The target here is an addiction module toxin from the Patescibacteria group, the toxic half of a toxin-antitoxin pair. The binder is a nanobody of 116 residues, and both chains are numbered sequentially from their first residue.

Target sequence: MYSIIRTKAFERSYKRLKQSGMKEQVIDSLKNVIDTLASGKTLASNHRDHKLTGYFSEYRECHVRPNLLLVYQIDHGNLILILVDIGSHPYLFG

Starting nanobody: QVQLVESGGGLVRTGGSLRLSCAASGSSFFIPAVKWYRQAPGLQREWIATIKSLGRTEYASSVEGRFTGSRENEETVYLYLNNLEPEDTAVYYCEVLVLRGGASYWGQGTQVTVSS

Backbone model:
Amino acid sequence: MYSIIRTKAFERSYKRLKQSGMKEQVIDSLKNVIDTLASGKTLASNHRDHKLTGYFSEYRECHVRPNLLLVYQIDHGNLILILVDIGSHPYLFG
Amino acid sequence: QVQLVESGGGLVRTGGSLRLSCAASGSSFFIPAVKWYRQAPGLQREWIATIKSLGRTEYASSVEGRFTGSRENEETVYLYLNNLEPEDTAVYYCEVLVLRGGASYWGQGTQVTVSS
Repeated sequence: MYSIIRTKAFERSYKRLKQSGMKEQVIDSLKNVIDTLASGKTLASNHRDHKLTGYFSEYRECHVRPNLLLVYQIDHGNLILILVDIGSHPYLFG
Repeated sequence: QVQLVESGGGLVRTGGSLRLSCAASGSSFFIPAVKWYRQAPGLQREWIATIKSLGRTEYASSVEGRFTGSRENEETVYLYLNNLEPEDTAVYYCEVLVLRGGASYWGQGTQVTVSS
């Protein structure tokens, strides 16, 4: 299992989403995505997991939902999963 | 809302050492990489080092072997300047790009002066 690090940005963005009425099924989907990543396993293709480009190429993003993205870093050598941020595409990259 | 502050500059003799820091404050954000630049009087700003998010470092040839970068945490990186020479006299700046909006932020700079 990987060590999970939640950045301050992720914590605040997640809190905002929960306060806006995040449905239980979305929370469950996020937990499943995080658990899969923390197990070192590949996400199913529907999550469209991929590396970001350019300046942010150390990051990956995946779709928890079509309009809800998780931005993360993963270091397989040190078994570290960093939850960098979460939100819609315009919120994250706007 | 996001502020970068460089610190640790000063006056040192040739062969001396300084530790510069780049600290971010303000709204919550994650800093993916910190780039260090310097600008000597009358010259263009030059890139000297990059400290990546997981601690890997890259250096310009002019400072490699003498300068060492490290990441302390999400908000703070250090640049250790060793074996300083008068040619290292400059204002040192850090730059970050923030994930949200792709905005670039710069600090005000910190003066390093190396006397012979």

In the starting design, all three binding loops of the nanobody touch the toxin. In CDR1, Phe30 packs on the target's Thr7, Tyr59 and Val84, while Pro32 sits against Phe56 and Tyr59. In CDR2, Lys52 and Ser53 meet the target's Glu58, and Leu54 rests on Asp75 and Ile82. CDR3 brings Leu97 to Tyr55 and Phe56, Leu99 to Phe56, Val71 and Phe93, and Arg100 to a polar corner around Ser13, Asp85 and Tyr91. Two framework residues, Glu74 and Glu75, reach the target's Lys8. The surface is therefore mixed: greasy and aromatic in the middle, charged around the edges.

The structures and the verdicts below are both computed; no binding has been measured. Each variant is compared with the best design so far, and its swaps are carried forward only if it is predicted to do better.

What happens if the CDR3 arginine becomes a greasy residue, Arg100Ile? In the starting design, Arg100 hydrogen-bonds to the target's Ser13 and Tyr91, forms a salt bridge with Asp85 and packs on Tyr91 and Leu92.

Prediction: the swap is expected to impair binding, and it is not kept. The model no longer settles on a reliable placement for the complex, so there are no new contacts to read. A likely reason is that isoleucine has no charge to offer Asp85 and cannot hydrogen-bond through its side chain.

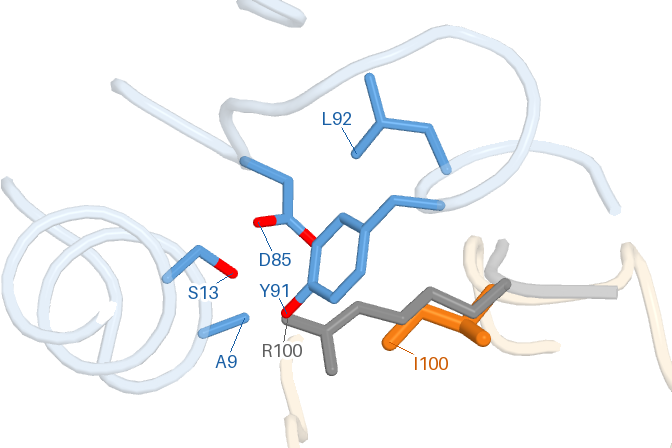
Arg100Ile, with the old side chain in gray, the new one in orange, and the target's Ala9, Ser13, Asp85, Tyr91 and Leu92 in blue. Each close-up shows one of several predicted models, with close polar atoms joined by dashes; the text follows the consensus of the predictions, so the two can differ.

Does the shape of a greasy side chain matter at the start of CDR3? The next variant is Leu97Ile. Leu97 packs on the target's Tyr55 and Phe56, and its backbone hydrogen-bonds to Tyr55.

Prediction: affinity rises, and Ile97 joins the best design so far. Ile97 itself keeps only the packing on Tyr55. Its neighbors do more, with the binder's Ala33 now packing on Tyr55 and Leu99 on Tyr59. The two side chains are equally greasy and similar in size, so the benefit may come from how the surrounding loops settle.

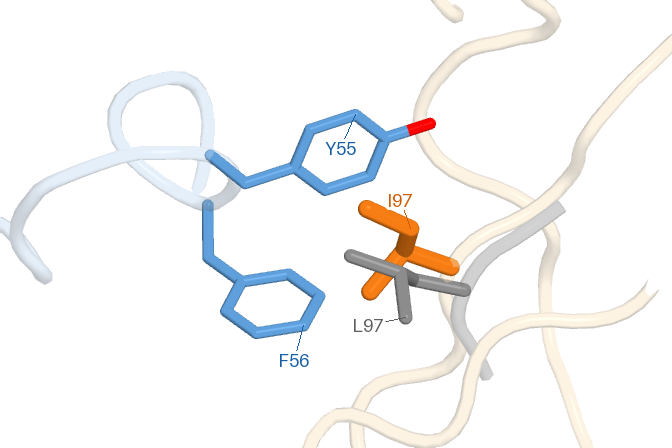
Leu97Ile, beside the target's Tyr55 and Phe56.

Can CDR1 trade one aromatic for another a few positions along? This variant joins Phe30Ser + Ala33Tyr. Phe30 packs on the target's Thr7, Tyr59 and Val84; Ala33 packs on Tyr55 and hydrogen-bonds to it through its backbone.

Prediction: the pair is predicted to bind worse, and neither swap is kept. Tyr33 does its part, packing on Tyr55 and Phe56 and hydrogen-bonding to the backbone of Tyr55. Ser30, however, only grazes Thr7 and Ala9. The small, polar serine probably leaves the greasy contacts of Phe30 unfilled, though the two effects cannot be separated here.

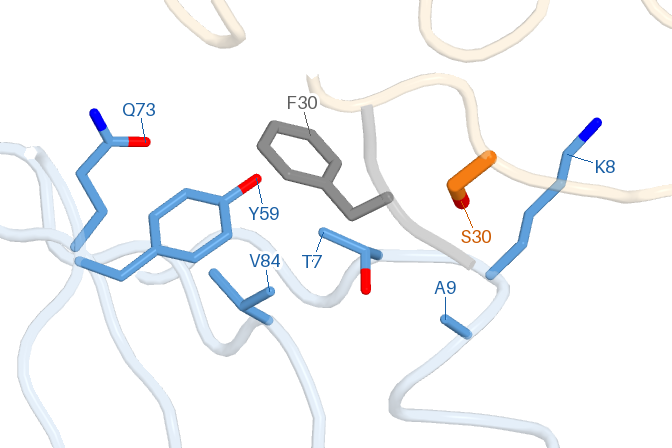
Phe30Ser, near the target's Thr7, Lys8, Ala9, Tyr59, Gln73 and Val84.

What do a new charge in CDR1 and a new ring in CDR2 do together? The variant is Ser28Asp + Leu54Tyr. Ser28 makes only glancing contact with the target's Ala9 and Arg12, and Leu54 packs on Asp75.

Prediction: the pair is predicted to be advantageous, and both swaps are carried forward. Asp28 forms a salt bridge with Arg12, and Tyr54 packs on Ile5 and Ile82. Opposite charges in one place and an aromatic ring on greasy residues in the other both make chemical sense, but the credit cannot be divided between them. Some backbone hydrogen bonds are lost nearby, at Ala33 and Ser53.

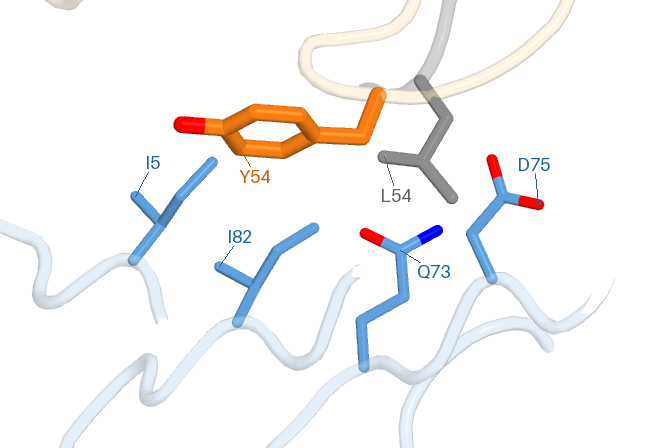
Leu54Tyr, near the target's Ile5, Gln73, Asp75 and Ile82.

Is there room for a long side chain where CDR3 has a glycine? Gly101Arg tests it. Gly101 has no side chain, but its backbone pairs with the backbone of the target's Phe93.

Prediction: affinity falls, and glycine stays. Arg101 finds no steady partner on the target, and the backbone link to Phe93 disappears. Its neighbor Arg100 gains Ser13 and Asp85 but now sits close to the target's Arg16, which is also positive. One plausible reading is that a large charged side chain with nothing to hold brings little return.

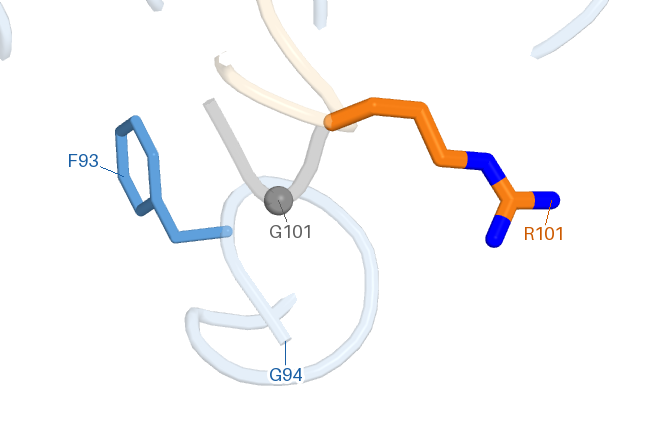
Gly101Arg, beside the target's Phe93 and Gly94.

How about a larger ring in CDR1 with a different positive charge in CDR3? The variant is Phe30Trp + Arg100Lys. Phe30 still packs on the target's Thr7, Tyr59 and Val84. In the best design so far, Arg100 packs on Tyr91 and hydrogen-bonds to its backbone.

Prediction: the combination is predicted to impair binding, so neither swap is kept. Trp30 looks comfortable, keeping all three packing partners and adding a hydrogen bond to Tyr59. Lys100 merely brushes Tyr91, Leu92 and Phe93. The weakened hold at position 100 is the more visible loss, but this variant cannot prove that it is the cause.

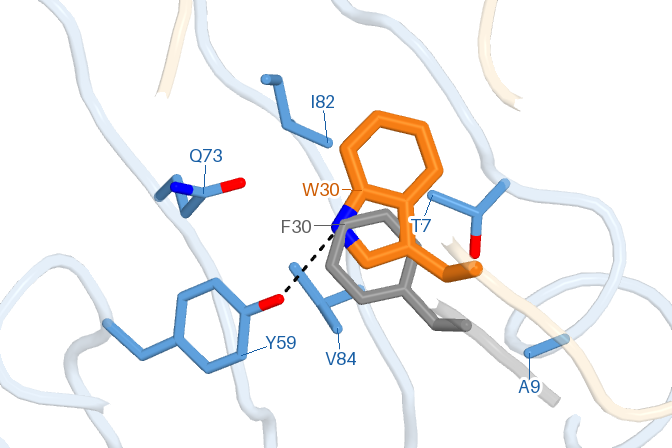
Phe30Trp, near the target's Thr7, Ala9, Tyr59, Gln73, Ile82 and Val84.

Could more polar side chains serve in both CDR1 and CDR2? Here the swaps are Phe30His + Tyr54Ser. Phe30 has the same three partners as before, and Tyr54 packs on the target's Ile5 and Ile82.

Prediction: the variant is predicted to bind worse, and both positions revert. His30 hydrogen-bonds to Tyr59 but no longer packs on Val84. Ser54 turns to Glu58 with hydrogen bonds and gives up both isoleucines. Serine is probably too small and polar to replace a ring on that greasy patch, although the histidine may share the blame.

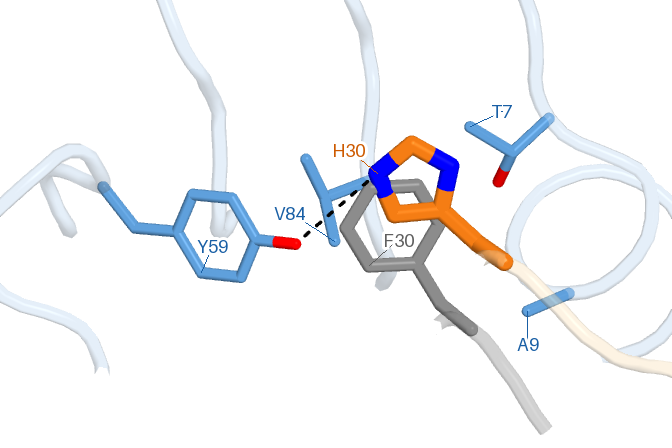
Phe30His, near the target's Thr7, Ala9, Tyr59 and Val84.

What does the histidine do by itself? This variant is Phe30His alone, replacing the phenylalanine that packs on the target's Thr7, Tyr59 and Val84.

Prediction: the single swap is still predicted to be damaging, and Phe30 remains. That is not obvious from the contacts: His30 packs on the same three residues and adds a hydrogen bond to Tyr59, while Arg100 gains one to Tyr91. Histidine is more polar than phenylalanine, which may cost something beside Val84, but the contacts don't settle it.

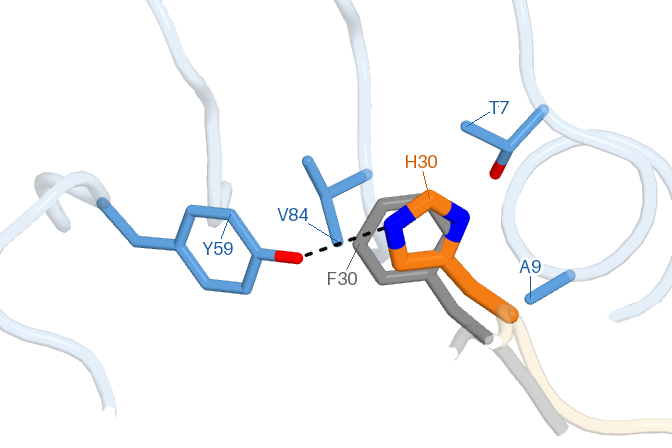
Phe30His as a single swap, near the target's Thr7, Ala9, Tyr59 and Val84.

Does the histidine behave differently beside a glycine? The variant is Phe29Gly + Phe30His. Phe29 hardly meets the target, grazing only Ala9, while Phe30 keeps its usual packing.

Prediction: the pair is predicted to improve binding, and both swaps are carried forward. His30 hydrogen-bonds to Tyr59 and packs on Tyr59 and Val84. Nearby, the backbone of the binder's Ser27 now hydrogen-bonds to Arg12, and Pro32 packs on Tyr55. Since His30 alone did worse on the same design, Gly29 appears to make the difference. Perhaps the small, flexible glycine lets CDR1 settle in a new way.

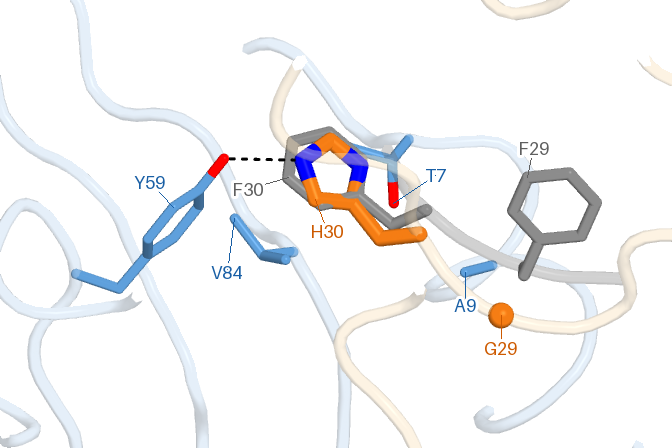
Phe29Gly + Phe30His, near the target's Thr7, Ala9, Tyr59 and Val84.

Does it matter which positive side chain faces the target's Glu58? Lys52Arg asks this in CDR2, where Lys52 forms a salt bridge with that glutamate.

Prediction: affinity is higher with arginine, and Arg52 becomes part of the best design so far. The contact itself is unchanged: Arg52 makes the same salt bridge with Glu58. Both side chains suit an acidic partner, so the contacts do not explain why one should outdo the other.

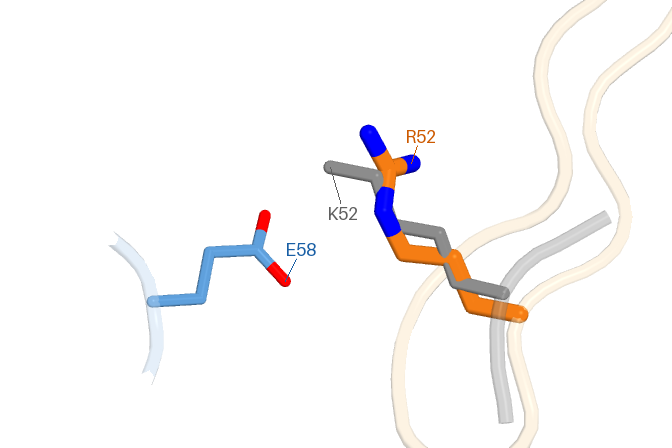
Lys52Arg, facing the target's Glu58.

If isoleucine can replace leucine at position 97, can it do so at position 99? The swap is Leu99Ile. Leu99, in the middle of CDR3, packs on the target's Phe56, Tyr59 and Val71.

Prediction: affinity falls sharply, and leucine stays. Ile99 does not lack neighbors, since it packs on Leu52, Phe56, Tyr59 and Val84, but it loses Val71. With greasiness and size nearly equal, the likely difference is shape: isoleucine branches closer to the backbone and may fit this spot poorly. The contact list alone would not have foretold so large a drop.

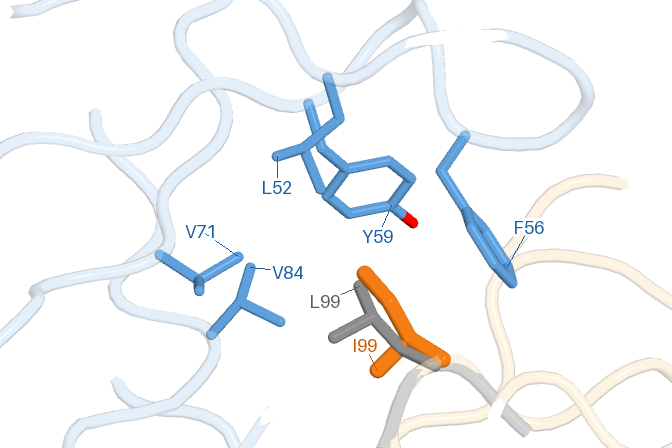
Leu99Ile, near the target's Leu52, Phe56, Tyr59, Val71 and Val84.

Does position 54 need a ring, or just a side chain of some length? Tyr54Gln removes the ring that packs on the target's Ile5 and Ile82.

Prediction: the swap is predicted to be severely damaging, and tyrosine is retained. Gln54 still packs on Ile82 but not on Ile5. Around it, Arg52 loses its salt bridge with Glu58, which the binder's Arg56 takes up, and Glu74 lets go of Thr7 and Lys8. A polar glutamine is probably a weaker match for greasy isoleucine than an aromatic ring.

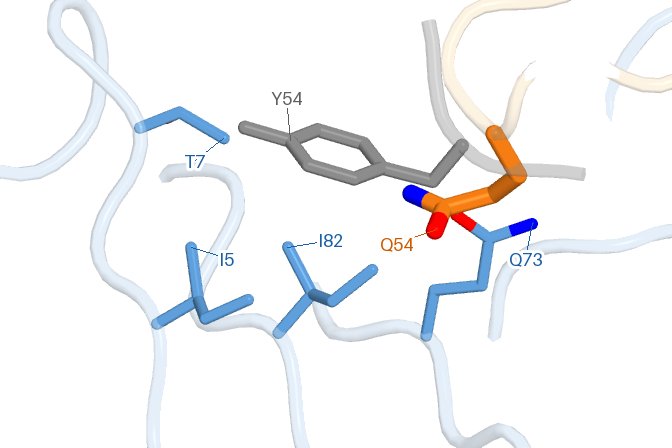
Tyr54Gln, near the target's Ile5, Thr7, Gln73 and Ile82.

Will the greasy center of the interface accept a negative charge? Leu99Asp puts one where leucine packs on the target's Phe56, Tyr59 and Val71.

Prediction: binding is predicted to be much worse, and the swap is dropped. The modelled nanobody takes up a different position on the toxin, where Asp99 packs on Tyr91 instead. The likely reason is simple: a charged side chain is a poor companion for the greasy and aromatic residues that surrounded Leu99.

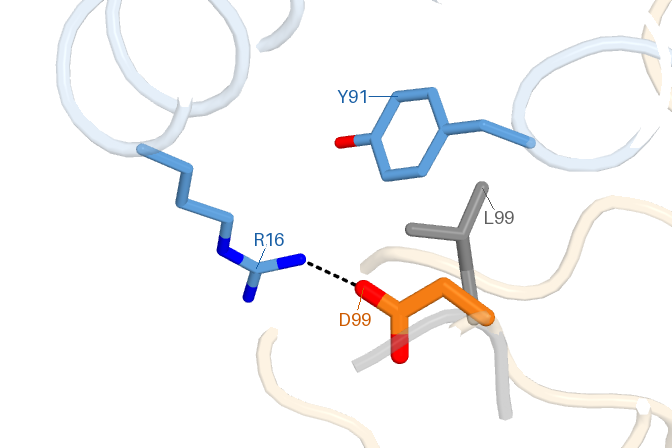
Leu99Asp, with the old binder laid onto the new pose and the target's Arg16 and Tyr91 drawn.

What if that position turns positive while CDR1 gives up its acid? The variant is Asp28Gly + Leu99Arg. Asp28 forms salt bridges with the target's Arg12 and Arg16, plus a backbone hydrogen bond to Arg12. Leu99 keeps its three packing partners.

Prediction: the pair is expected to be heavily damaging, and neither swap is kept. The model gives no trustworthy placement, so new contacts cannot be described. Glycine cannot supply the charge that paired with two arginines, and arginine is a poor substitute for a greasy side chain among aromatics. Either change could contribute.

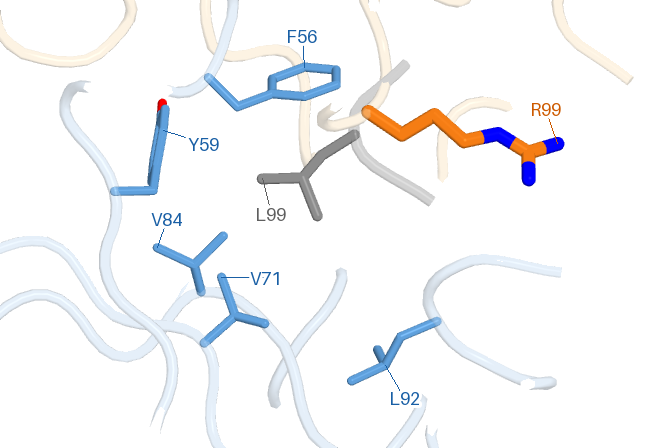
Leu99Arg, with the variant laid onto the earlier design's pose, near the target's Phe56, Tyr59, Val71, Val84 and Leu92.

Is a positive charge enough at position 100? Arg100Lys keeps the charge and changes the rest. In the best design so far, Arg100 hydrogen-bonds to the target's Ser13 and Tyr91, forms a salt bridge with Asp85 and packs on Tyr91 and Leu92, despite lying close to the like-charged Arg16.

Prediction: affinity drops by a large margin, and arginine stays. Lys100 just skims Tyr91 and Leu92; the hydrogen bonds and the salt bridge are gone. Leu99 shifts too, losing Tyr59 and Val71 and gaining Phe93. Arginine's larger, flatter head group can make more hydrogen bonds than lysine's, which probably matters here.

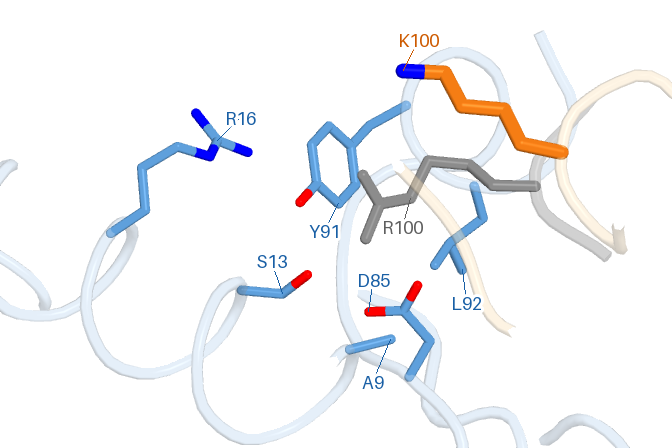
Arg100Lys, near the target's Ala9, Ser13, Arg16, Asp85, Tyr91 and Leu92.

Does CDR1 need its proline? Pro32Ala trims a residue that packs on the target's Phe56 and Tyr59.

Prediction: the smaller residue is predicted to bind better, and Ala32 is carried forward. It still packs on Phe56 and Tyr59. Nearby, Ala33 now packs on Tyr55, and the backbone of Tyr54 hydrogen-bonds to Gln73, although Tyr54 no longer packs on Ile5. Alanine is smaller and less rigid than proline, which may let the neighboring loops adjust.

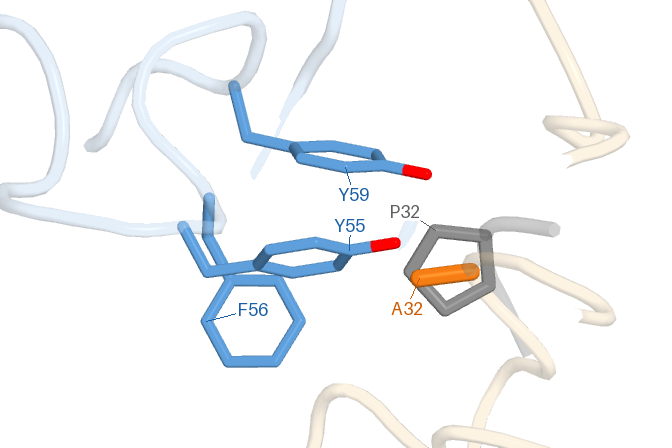
Pro32Ala, near the target's Tyr55, Phe56 and Tyr59.

Can greasy side chains take over in both CDR2 and CDR3? The variant is Tyr54Leu + Arg100Ile. Tyr54 packs on the target's Ile82, with its backbone hydrogen-bonded to Gln73. Arg100 has its full set of partners: Ser13, Asp85, Tyr91 and Leu92.

Prediction: the pair is predicted to bind far worse, and both swaps are rejected. Leu54 packs on Gln73 rather than Ile82, and Ile100 keeps only its packing on Tyr91. The binder's Ser53 gains hydrogen bonds to Tyr59 and Gln73, evidently without making up the loss. An uncharged side chain facing Asp85 is a likely part of the problem; how much Leu54 adds is unclear.

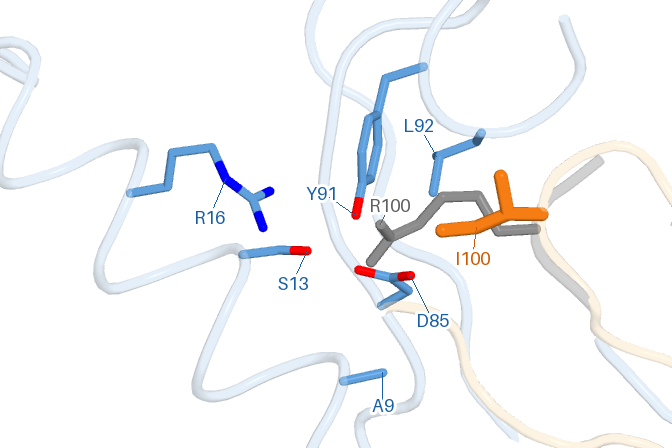
Arg100Ile, near the target's Ala9, Ser13, Arg16, Asp85, Tyr91 and Leu92.

Does position 52 still prefer arginine now that its surroundings have changed? Arg52Lys reverses the earlier swap. In the best design so far, Arg52 makes only light contact with the target's Glu58.

Prediction: the change is predicted to be tolerated, with affinity about the same, so Arg52 stays. Lys52 packs on Glu58 and forms a salt bridge with it, yet this brings no predicted gain. Either positive side chain seems to suit the acidic partner in this setting.

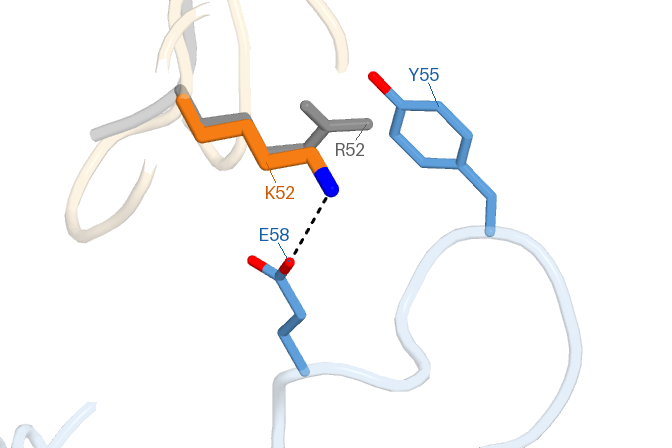
Arg52Lys, near the target's Tyr55 and Glu58.

Can the two glycines late in CDR3 carry side chains after all? The variant is Gly101Arg + Gly102Ser. The backbone of Gly101 pairs with that of the target's Leu92, and Gly102 lightly touches Phe56.

Prediction: affinity hardly moves, and the glycines stay. Arg101 keeps the backbone link to Leu92, hydrogen-bonds to the backbone of Pro90 and packs on Phe93 and Gly94, while Ser102 packs on Phe56. Unlike the lone Arg101 tried earlier, this one has partners, which may offset its cost. Because both the design and the companion swap differ, the reason for the change is open.

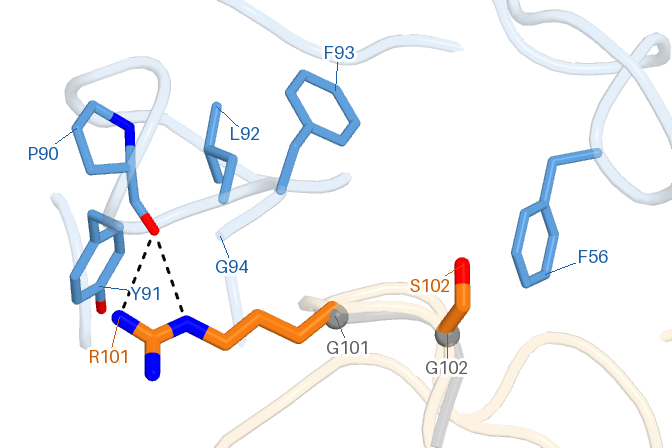
Gly101Arg + Gly102Ser, near the target's Phe56, Pro90, Tyr91, Leu92, Phe93 and Gly94.

The best design overall is therefore the one that gained Pro32Ala. It carries seven swaps relative to the start: Ser28Asp, Phe29Gly, Phe30His, Pro32Ala, Lys52Arg, Leu54Tyr and Leu97Ile. Its predicted affinity is far higher than that of the starting design, and the model is confident in its interface.

Final nanobody: QVQLVESGGGLVRTGGSLRLSCAASGSDGHIAAVKWYRQAPGLQREWIATIRSYGRTEYASSVEGRFTGSRENEETVYLYLNNLEPEDTAVYYCEVIVLRGGASYWGQGTQVTVSS

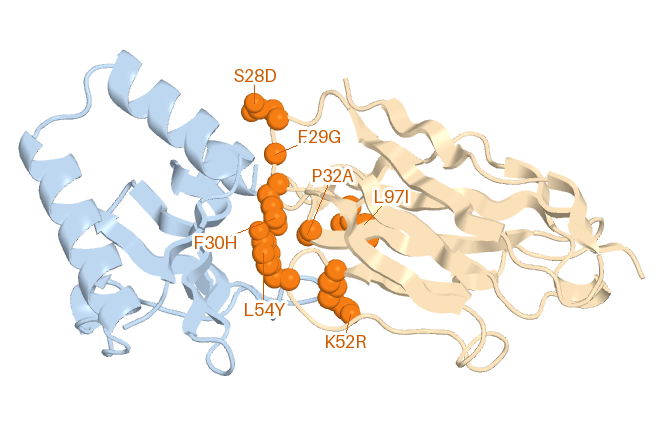
The whole final complex, with the target in pale blue, the binder in pale orange, and the side chains that differ from the start as orange spheres.

What does this toxin want from a binder? Above all, the predictions favor two CDR3 residues that the start already had. Position 100 wants arginine, which serves Ser13, Asp85 and Tyr91 together; isoleucine and lysine each lost when tried alone. Position 99 wants leucine against Phe56, Tyr59 and Val71. Isoleucine and aspartate were both strongly unfavorable there, and arginine failed alongside another swap. At position 97, isoleucine is favored over leucine.

In CDR2, position 54 favors tyrosine near Ile82. Glutamine alone was far worse, and serine and leucine fared badly in pairs, though tyrosine itself arrived together with Asp28. Position 52 wants a positive charge near Glu58, with arginine or lysine both workable in the final setting.

In CDR1, an acid at position 28 suits Arg12 and Arg16, although its own share of the gain was never isolated. Histidine at position 30 is favored only with glycine at 29, and small alanine is favored over proline at 32. What to avoid is clearest in CDR3: charge at position 99, and anything that gives up the arginine at 100. Side chains at 101 and 102 are at best neutral so far.